Q: A tryptophan, the bulkiest of side chains, sits in a loop at the binding site of our target, a DUF4280 domain-containing protein from Francisellaceae. The binder is a nanobody, and residues are numbered sequentially along each chain.

The target sequence is: MSNFVVNNALLKCSFGTTPTPLTILPKGSLVKGQSQLAATINDHIPMVNIKPFGMCNSPSNPAGMGKPIVPTPCPCVPIIPSPWTPPATKTKVNGQPALLKNAICMCVWGGQISINTPGQMIITAK

The starting nanobody is: QVQLVESGGGLVQAGGSLRLSCGASGTISRIEIRGWYRQASGKQRELVASIYRAGYIDYADSVKGRFTISRDNAKNTVYLQMNSLKPEDTAVYYCKAIAVFSGRPVYYWGQGTQVTVSS

Predicted complex (target, then binder):
Amino acid sequence: MSNFVVNNALLKCSFGTTPTPLTILPKGSLVKGQSQLAATINDHIPMVNIKPFGMCNSPSNPAGMGKPIVPTPCPCVPIIPSPWTPPATKTKVNGQPALLKNAICMCVWGGQISINTPGQMIITAK
Amino acid sequence: QVQLVESGGGLVQAGGSLRLSCGASGTISRIEIRGWYRQASGKQRELVASIYRAGYIDYADSVKGRFTISRDNAKNTVYLQMNSLKPEDTAVYYCKAIAVFSGRPVYYWGQGTQVTVSS
């Protein structure tokens, strides 16, 4: 059992300096929890669903590209090629597994992205 | 593999305009970010503008309002329209792409094209 995740859920990255809200765009039938659009595991598109976490502390950080020395934190450049995992096993939103609070996804720079608050605290699912 | 080919550099008077082009070939479906960097003589290479696959655009503060990055997906080409050019914009301009293979980022650079802005 884990909380159902909706629009404006607060995300964090293990290398990020600032949490950022999850943005869910309307797709197909509008499925909501507590008046907010429901998230799926496919809501991981950089700069659409997942925006920068402020600065990035990753040693693999893109700031080293073309620079002689990587400074301390540099701007977050989110690239997230795979969906959130694990998926909900019994709950779907528009045919896709629902996003639950216990899920994570990975940024290519080694950051683990997790859900700090799911955007609603009443509805749980599997 | 991704290959980047730049064009459009040259000499221009201050206040003038240039348009740079960067064509991409190879495994272009793997490219997540394309952009432009520049390096003035004796200085470090710096970001000018970038565009994500999903369409988000980022600009360096020094070029906002003067430069515009755009793309033509049918031609696999990214453009940099440079207006209101200043002598401090003089640099070698490099096209760059970030692609992802097996979850790992790989960087590709063009050869560079000189832009010179005379006063």
């Amino acid at each position: 059992m884990s909380n159902f995740v909706v629009n404006n859920a607060l995300l964090k990255c293990s290398f990020g300096t600032t949490p950022t809200p999850l943005t869910i765009l309307p797709k197909g039938s509008l499925v909501k929890g507590q008046s907010q659009l429901a998230a799926t595991i496919n809501d991981h598109i950089p700069m659409v669903n997942i925006k920068p976490f402020g600065m990035c502390n990753s040693p693999s950080n893109p700031a080293g590209m073309g620079k002689p020395i990587v400074p301390t934190p540099c701007p977050c450049v989110p690239i997230i090629p795979s969906p959130w995992t694990p998926p909900a096993t019994k709950t779907k939103v528009n045919g896709q597994p629902a996003l639950l609070k216990n899920a994570i996804c990975m940024c290519v720079w080694g950051g683990q992205i997790s859900i700090n608050t799911p955007g609603q605290m009443i509805i749980t699912a599997k | 593999q991704v290959q980047l080919v730049e064009s459009g550099g040259g000499l221009v008077q201050a206040g003038g305009s240039l348009r740079l082009s960067c064509g991409a070939s190879g495994t272009i479906s793997r490219i997540e970010i394309r952009g432009w960097y520049r390096q003035a003589s004796g200085k470090q290479r710096e970001l000018v503008a970038s565009i994500y696959r999903a369409g988000y655009i980022d600009y360096a503060d020094s070029v906002k309002g003067r430069f515009t990055i755009s793309r033509d997906n049918a031609k696999n080409t990214v453009y940099l329209q440079m207006n209101s050019l200043k002598p401090e914009d003089t640099a070698v301009y490099y096209c760059k792409a970030i692609a992802v293979f097996s979850g790992r980022p790989v960087y590709y650079w063009g050869q560079g094209t000189q832009v010179t802005v005379s006063s």

How do the two meet?

A: Every structure and binding outcome here comes from computation, not experiment. The target's tryptophan, W109, and its neighbors V108 and M65 meet the nanobody's CDR3 loop. CDR1 touches target I79, and CDR2 touches target M47. Each round is compared with the parent sequence, the best design so far.

Q: The first round pairs Y52Q in CDR2 with G103W in CDR3. Y52 rests against target M47, while G103 only grazes target V108. What happens?

A: Predicted affinity falls sharply, and the nanobody has no reliable placement. Losing an aromatic ring or crowding CDR3 with tryptophan could be responsible, but the two effects cannot be separated.

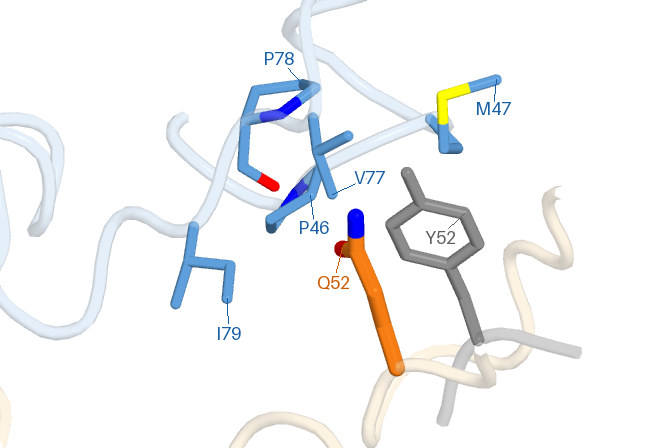
Y52Q beside target P46, M47, V77, P78 and I79, with the old side chain gray, the new one orange and target residues blue. Dashes in these pictures mark polar contacts in a single prediction; a bond that most other predictions lack is treated as absent in the text.

Q: What about D58I, at a CDR2 position with no lasting target contact?

A: It is predicted to be harmful, and the binding geometry becomes uncertain. The contacts do not explain why.

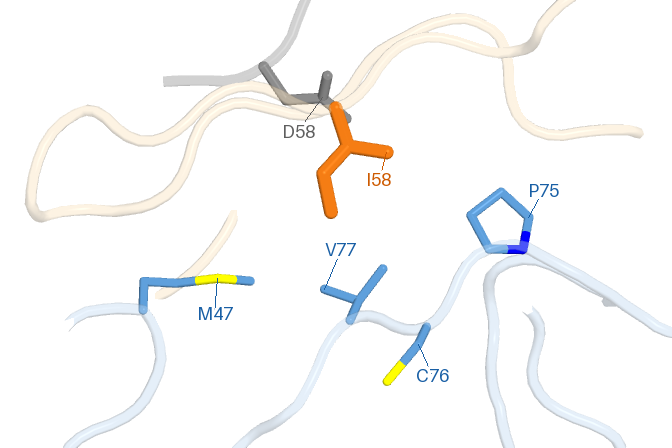
D58I with target M47, P75, C76 and V77.

Q: And G103Q alone, replacing the glycine that brushes target V108?

A: The modelled interaction gets weaker, with no dependable pose. In this parent sequence, the loop may have trouble accommodating a side chain there.

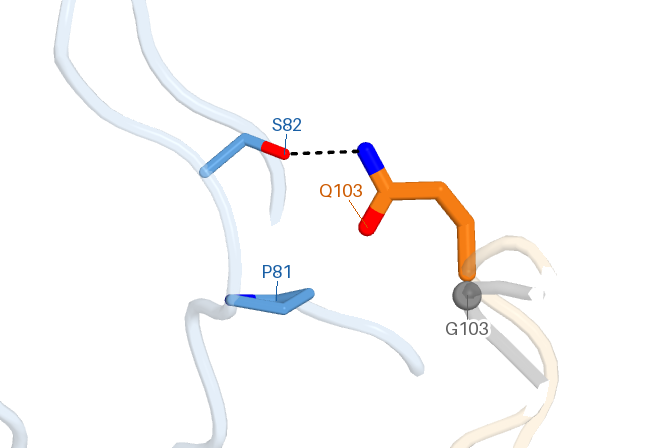
G103Q near target P81 and S82.

Q: V100 in CDR3 leans on target V108. How does V100F fare?

A: It is expected to reduce affinity greatly. No convincing complex emerges, perhaps because a phenyl ring is too large for a space that suits valine.

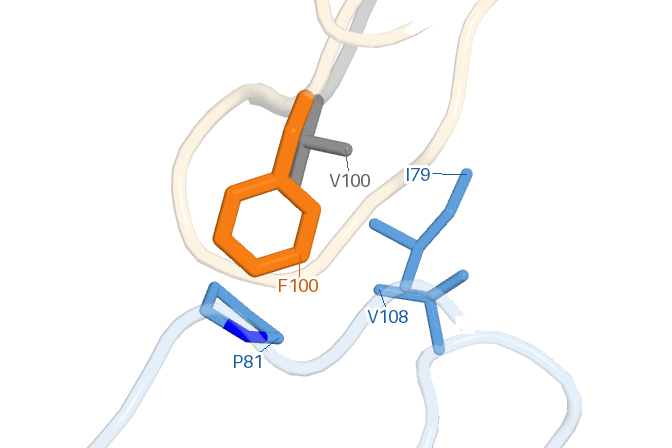
V100F laid onto the earlier design's pose, with target I79, P81 and V108.

Q: Y107A changes the CDR3 tyrosine touching target M65 and W109. What follows?

A: Predicted affinity falls steeply, and the pose is unresolved. Alanine's methyl group probably cannot replace a ring that spans two large hydrophobic side chains.

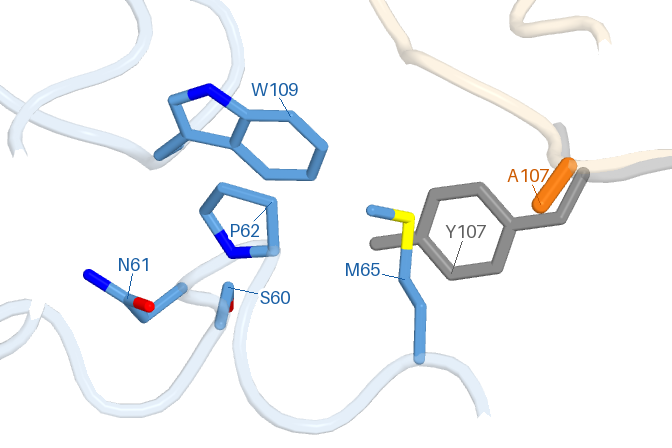
Y107A laid onto the earlier design's pose, with target S60, N61, P62, M65 and W109.

Q: Y56 in CDR2 also lies against target M47. What does Y56G do?

A: The swap is predicted to be harmful and leaves the docking uncertain. Methionine sits well against aromatic rings, and glycine likely leaves it without that partner.

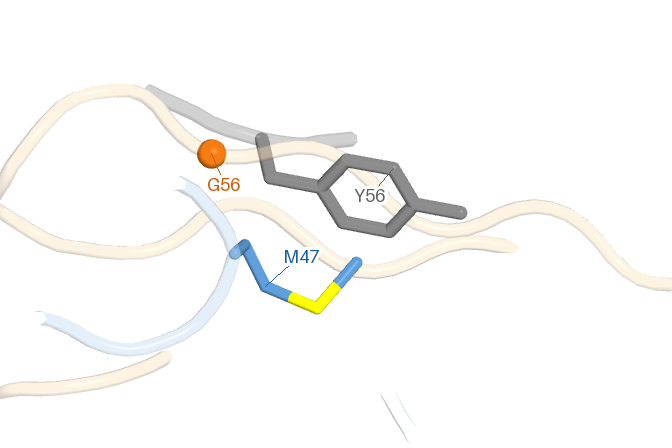
Y56G beside target M47.

Q: Next door, I57 makes no persistent contact with the target. What about I57T?

A: The modelled interaction gets much weaker, without a trustworthy pose. No lost contact accounts for it, so an effect on CDR2's shape is only a guess.

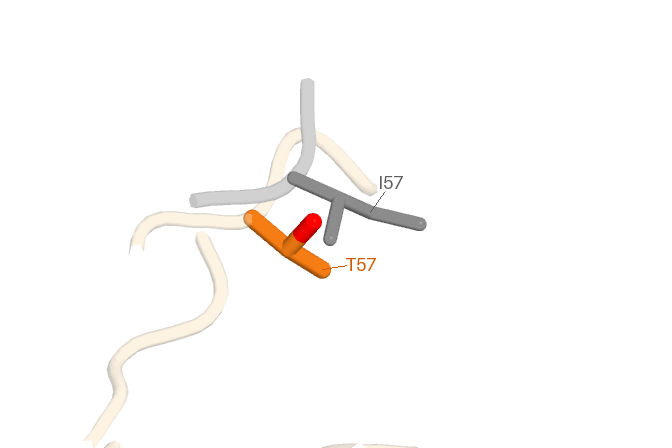
I57T, with no target residue close enough to draw.

Q: Suppose Y56L puts leucine in place of that tyrosine on target M47?

A: A large fall in affinity is predicted, and the nanobody finds no clear position. Hydrophobicity alone seems insufficient, so tyrosine's flat ring or longer reach may matter.

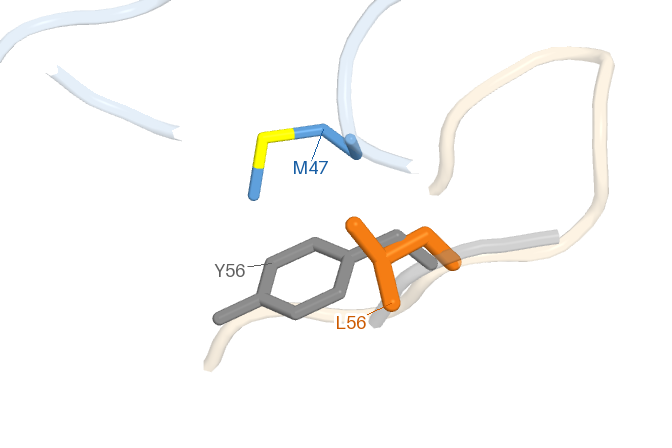
Y56L beside target M47.

Q: Y52L and G103S come together, again at the residues touching target M47 and skimming target V108. How does this pair do?

A: It is predicted to be very harmful, with no settled pose. Both pairs that remove Y52 fare badly, but both also alter G103, so neither isolates the tyrosine.

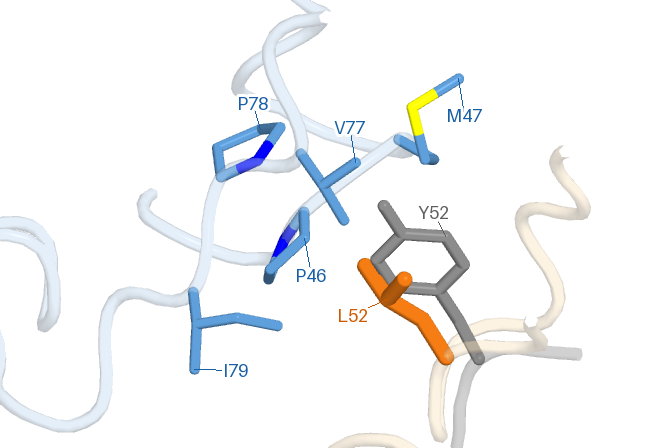
Y52L with target P46, M47, V77, P78 and I79.

Q: Now A54V joins G103Q. A54 in CDR2 lightly touches target I45 and V48, and G103 still grazes target V108. What is the result?

A: Predicted affinity rises, and both swaps enter the parent sequence. The nanobody shifts: V54 meets target M47, while Q103 lies against target P81 and hydrogen-bonds to the backbone of target M106. Binder Y56 reaches target V77, and binder I98 reaches target P62. The nanobody's Y52 and Y56 leave target M47, and its P105 leaves target V108.

Since G103Q alone lowers predicted affinity, valine's extra hydrophobic surface may favor a pose in which glutamine is useful. A54V is never tried alone, so its own share is unknown.

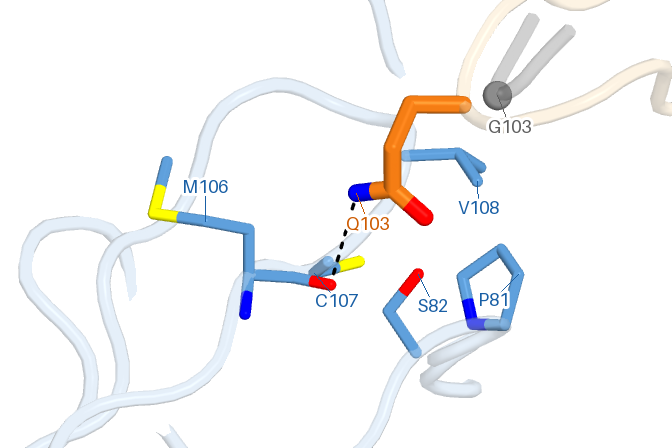
G103Q among target P81, S82, M106, C107 and V108.

Q: In this parent sequence, I57 still has no steady partner on the target. What does I57P do?

A: It is expected to enhance affinity and is carried forward. Proline makes no lasting contact either, but the pose moves again. Binder Y52 now meets target P46 and M47 and hydrogen-bonds to the backbone of target P78. Binder Y52 and Y56 lose target V77, and V54 loses target M47. Proline restricts the backbone, as threonine cannot to the same degree, and may hold CDR2 in a shape that presents Y52 well.

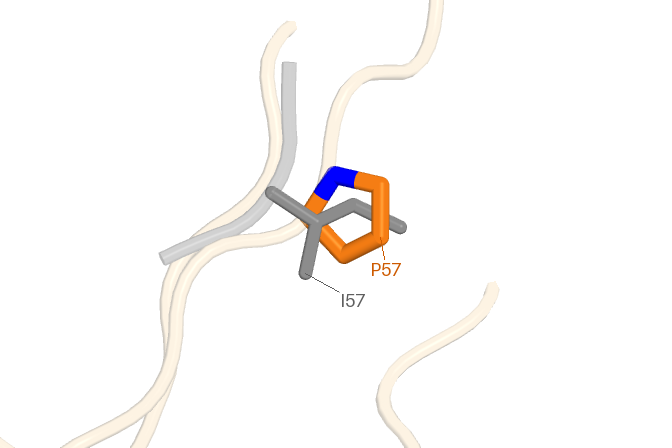
I57P with the old binder laid onto the new pose and no target residue near enough to draw.

Q: I33 in CDR1 sits against target I79. How does its isomer do, in I33L?

A: The modelled interaction gets far weaker. In a shifted pose, L33 touches target P75 instead, as do binder L47 and S50. Binder E32 loses target I79, and binder Y52 gives up target P46 and its hydrogen bond, landing on target P52. Moving the side chain's branch point apparently spoils a close fit.

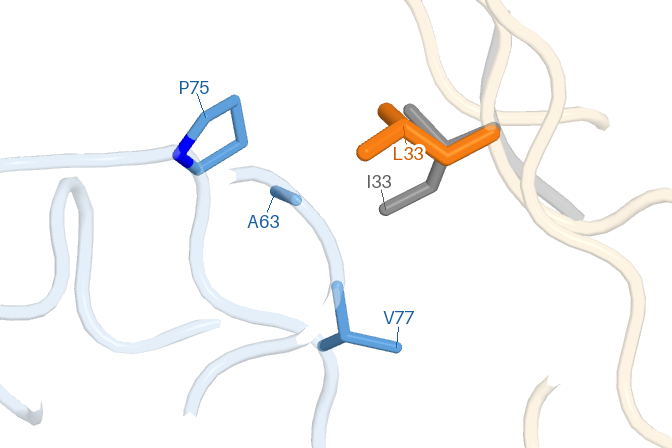
I33L with the old binder laid onto the new pose, beside target A63, P75 and V77.

Q: S50 in CDR2 has no regular target contact. What comes of S50I?

A: Predicted affinity falls a long way, and no pose is credible. Added bulk might disturb neighboring residues, though the contacts give no explanation.

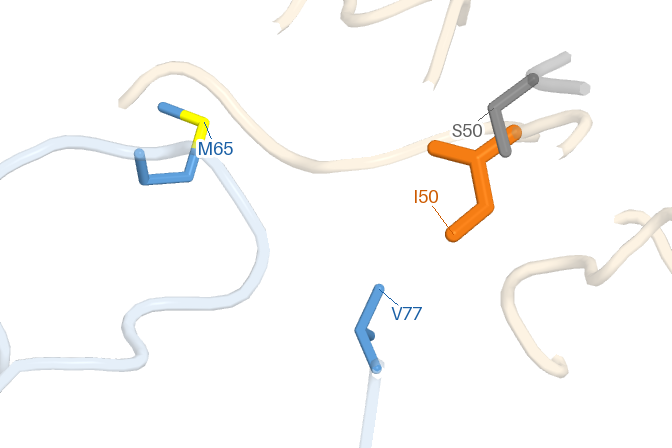
S50I with target M65 and V77.

Q: What about P105L, where the CDR3 proline nestles against target V108 and W109?

A: It is expected to reduce affinity severely, leaving the arrangement in doubt. Proline both stiffens a loop and stacks well on tryptophan, and leucine may give up both benefits.

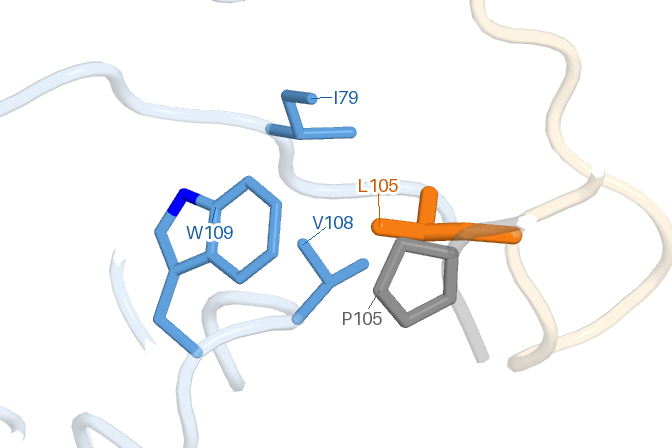
P105L near target I79, V108 and W109.

Q: S102, also in CDR3, makes no sustained contact with the target. And S102G?

A: This swap is predicted to be helpful and joins the parent sequence. G102 just brushes target P81, while binder Q103 loses a hydrogen bond it had been making to target S82. Those contacts hardly explain a gain, but glycine may let the loop turn with less strain.

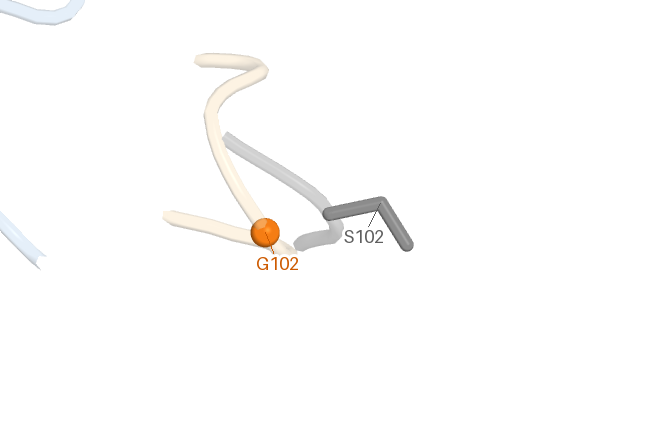
S102G, with no target residue close enough to show.

Q: I33V shortens the isoleucine on target I79 by one carbon. What is the effect?

A: A steep fall in affinity is predicted. V33 keeps target I79 and adds V77. Binder L47 and I98 gain target P75 and I79 respectively, and binder K96 hydrogen-bonds to the backbone of target A63. However, binder E32 loses target I79, and binder I98 and Y107 both lose target P62. Taken with leucine's result, this suggests that isoleucine's length and branching both help seat the nanobody.

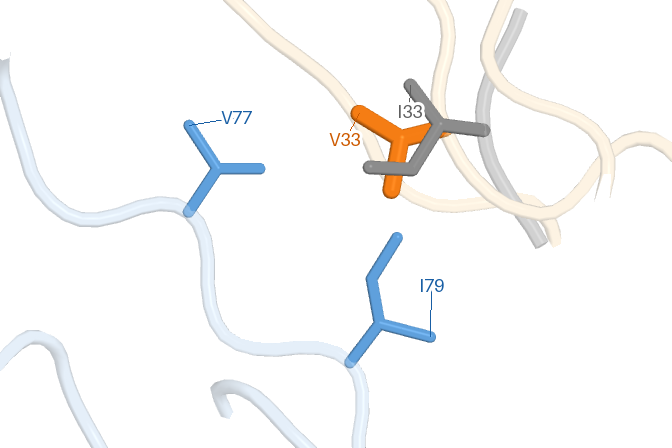
I33V beside target V77 and I79.

Q: Q103 now rests on target P81. What if Q103G restores the original glycine?

A: The modelled interaction gets weaker, so glutamine stays. G103 only skims target P81 and V108, and a new hydrogen bond from binder Y56 to the backbone of target M47 does not compensate. Glutamine's contact with the proline seems valuable in this setting, although the same residue is predicted to be harmful in the starting nanobody.

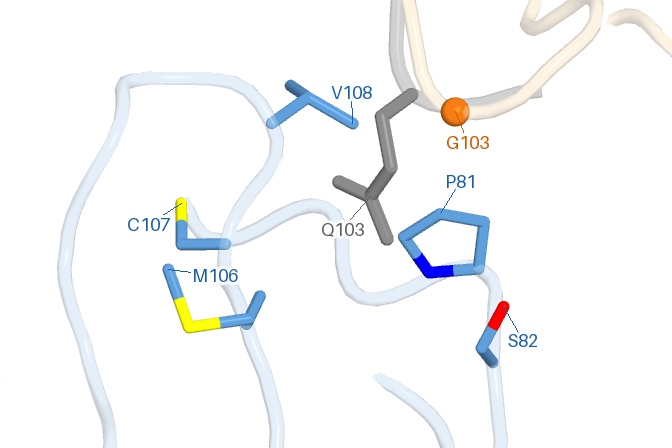
Q103G with target P81, S82, M106, C107 and V108.

Q: Y56 is back against target M47 in this parent sequence. How does Y56E fare?

A: It is predicted to be strongly harmful. E56 holds no steady target contact, and binder I98 loses target P62. A charged carboxylate is probably a poor partner for methionine, and like glycine and leucine it offers no aromatic face.

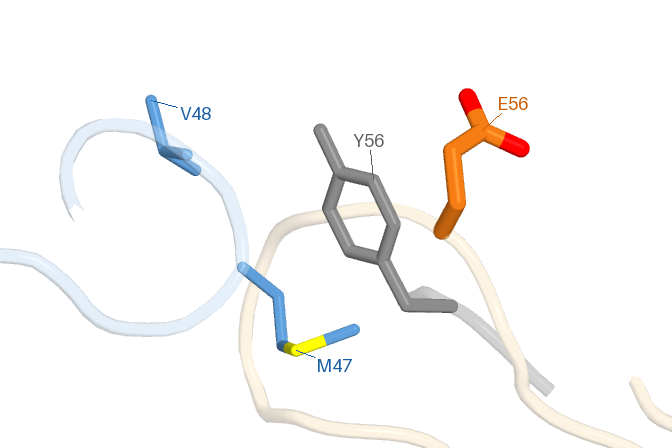
Y56E near target M47 and V48.

Q: Which design comes out best overall?

A: The one carrying A54V, I57P, S102G and G103Q. Its predicted affinity is far above that of the start, though the modelled interface is only moderately certain.

Its sequence is: QVQLVESGGGLVQAGGSLRLSCGASGTISRIEIRGWYRQASGKQRELVASIYRVGYPDYADSVKGRFTISRDNAKNTVYLQMNSLKPEDTAVYYCKAIAVFGQRPVYYWGQGTQVTVSS

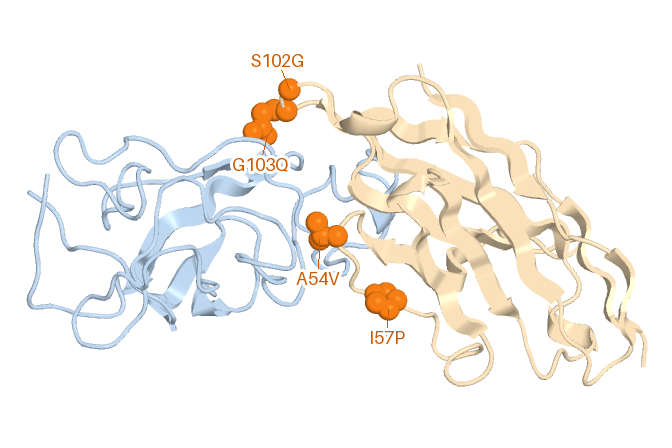
The whole final complex, with the target pale blue, the binder pale orange and side chains that differ from the start as orange spheres.

Q: So what does this target want from a binder?

A: The predictions favor closely fitted rings and hydrophobic side chains against its methionines, prolines and tryptophan. In CDR2, that means tyrosines at 52 and 56 on target M47, with Y52 also covering target P46 and P78 and hydrogen-bonding to the P78 backbone. In CDR1, it means isoleucine at 33, which shares target I79 with binder E32.

In CDR3, binder I98 and Y107 cover target P62 and W109, with Y107 also reaching target M65. Proline at 105 suits target V108 and W109, and a compact valine at 100 fits target I79 and P81. Glutamine at 103 is favored against target P81, but only in designs that also carry V54. Proline at 57 and glycine at 102 appear to help through loop shape.

The predictions argue against removing the rings at binder positions 56, 105 and 107, adding bulk at 50 or 100, putting threonine at 57 or isoleucine at 58, and replacing I33 even with its closest relatives.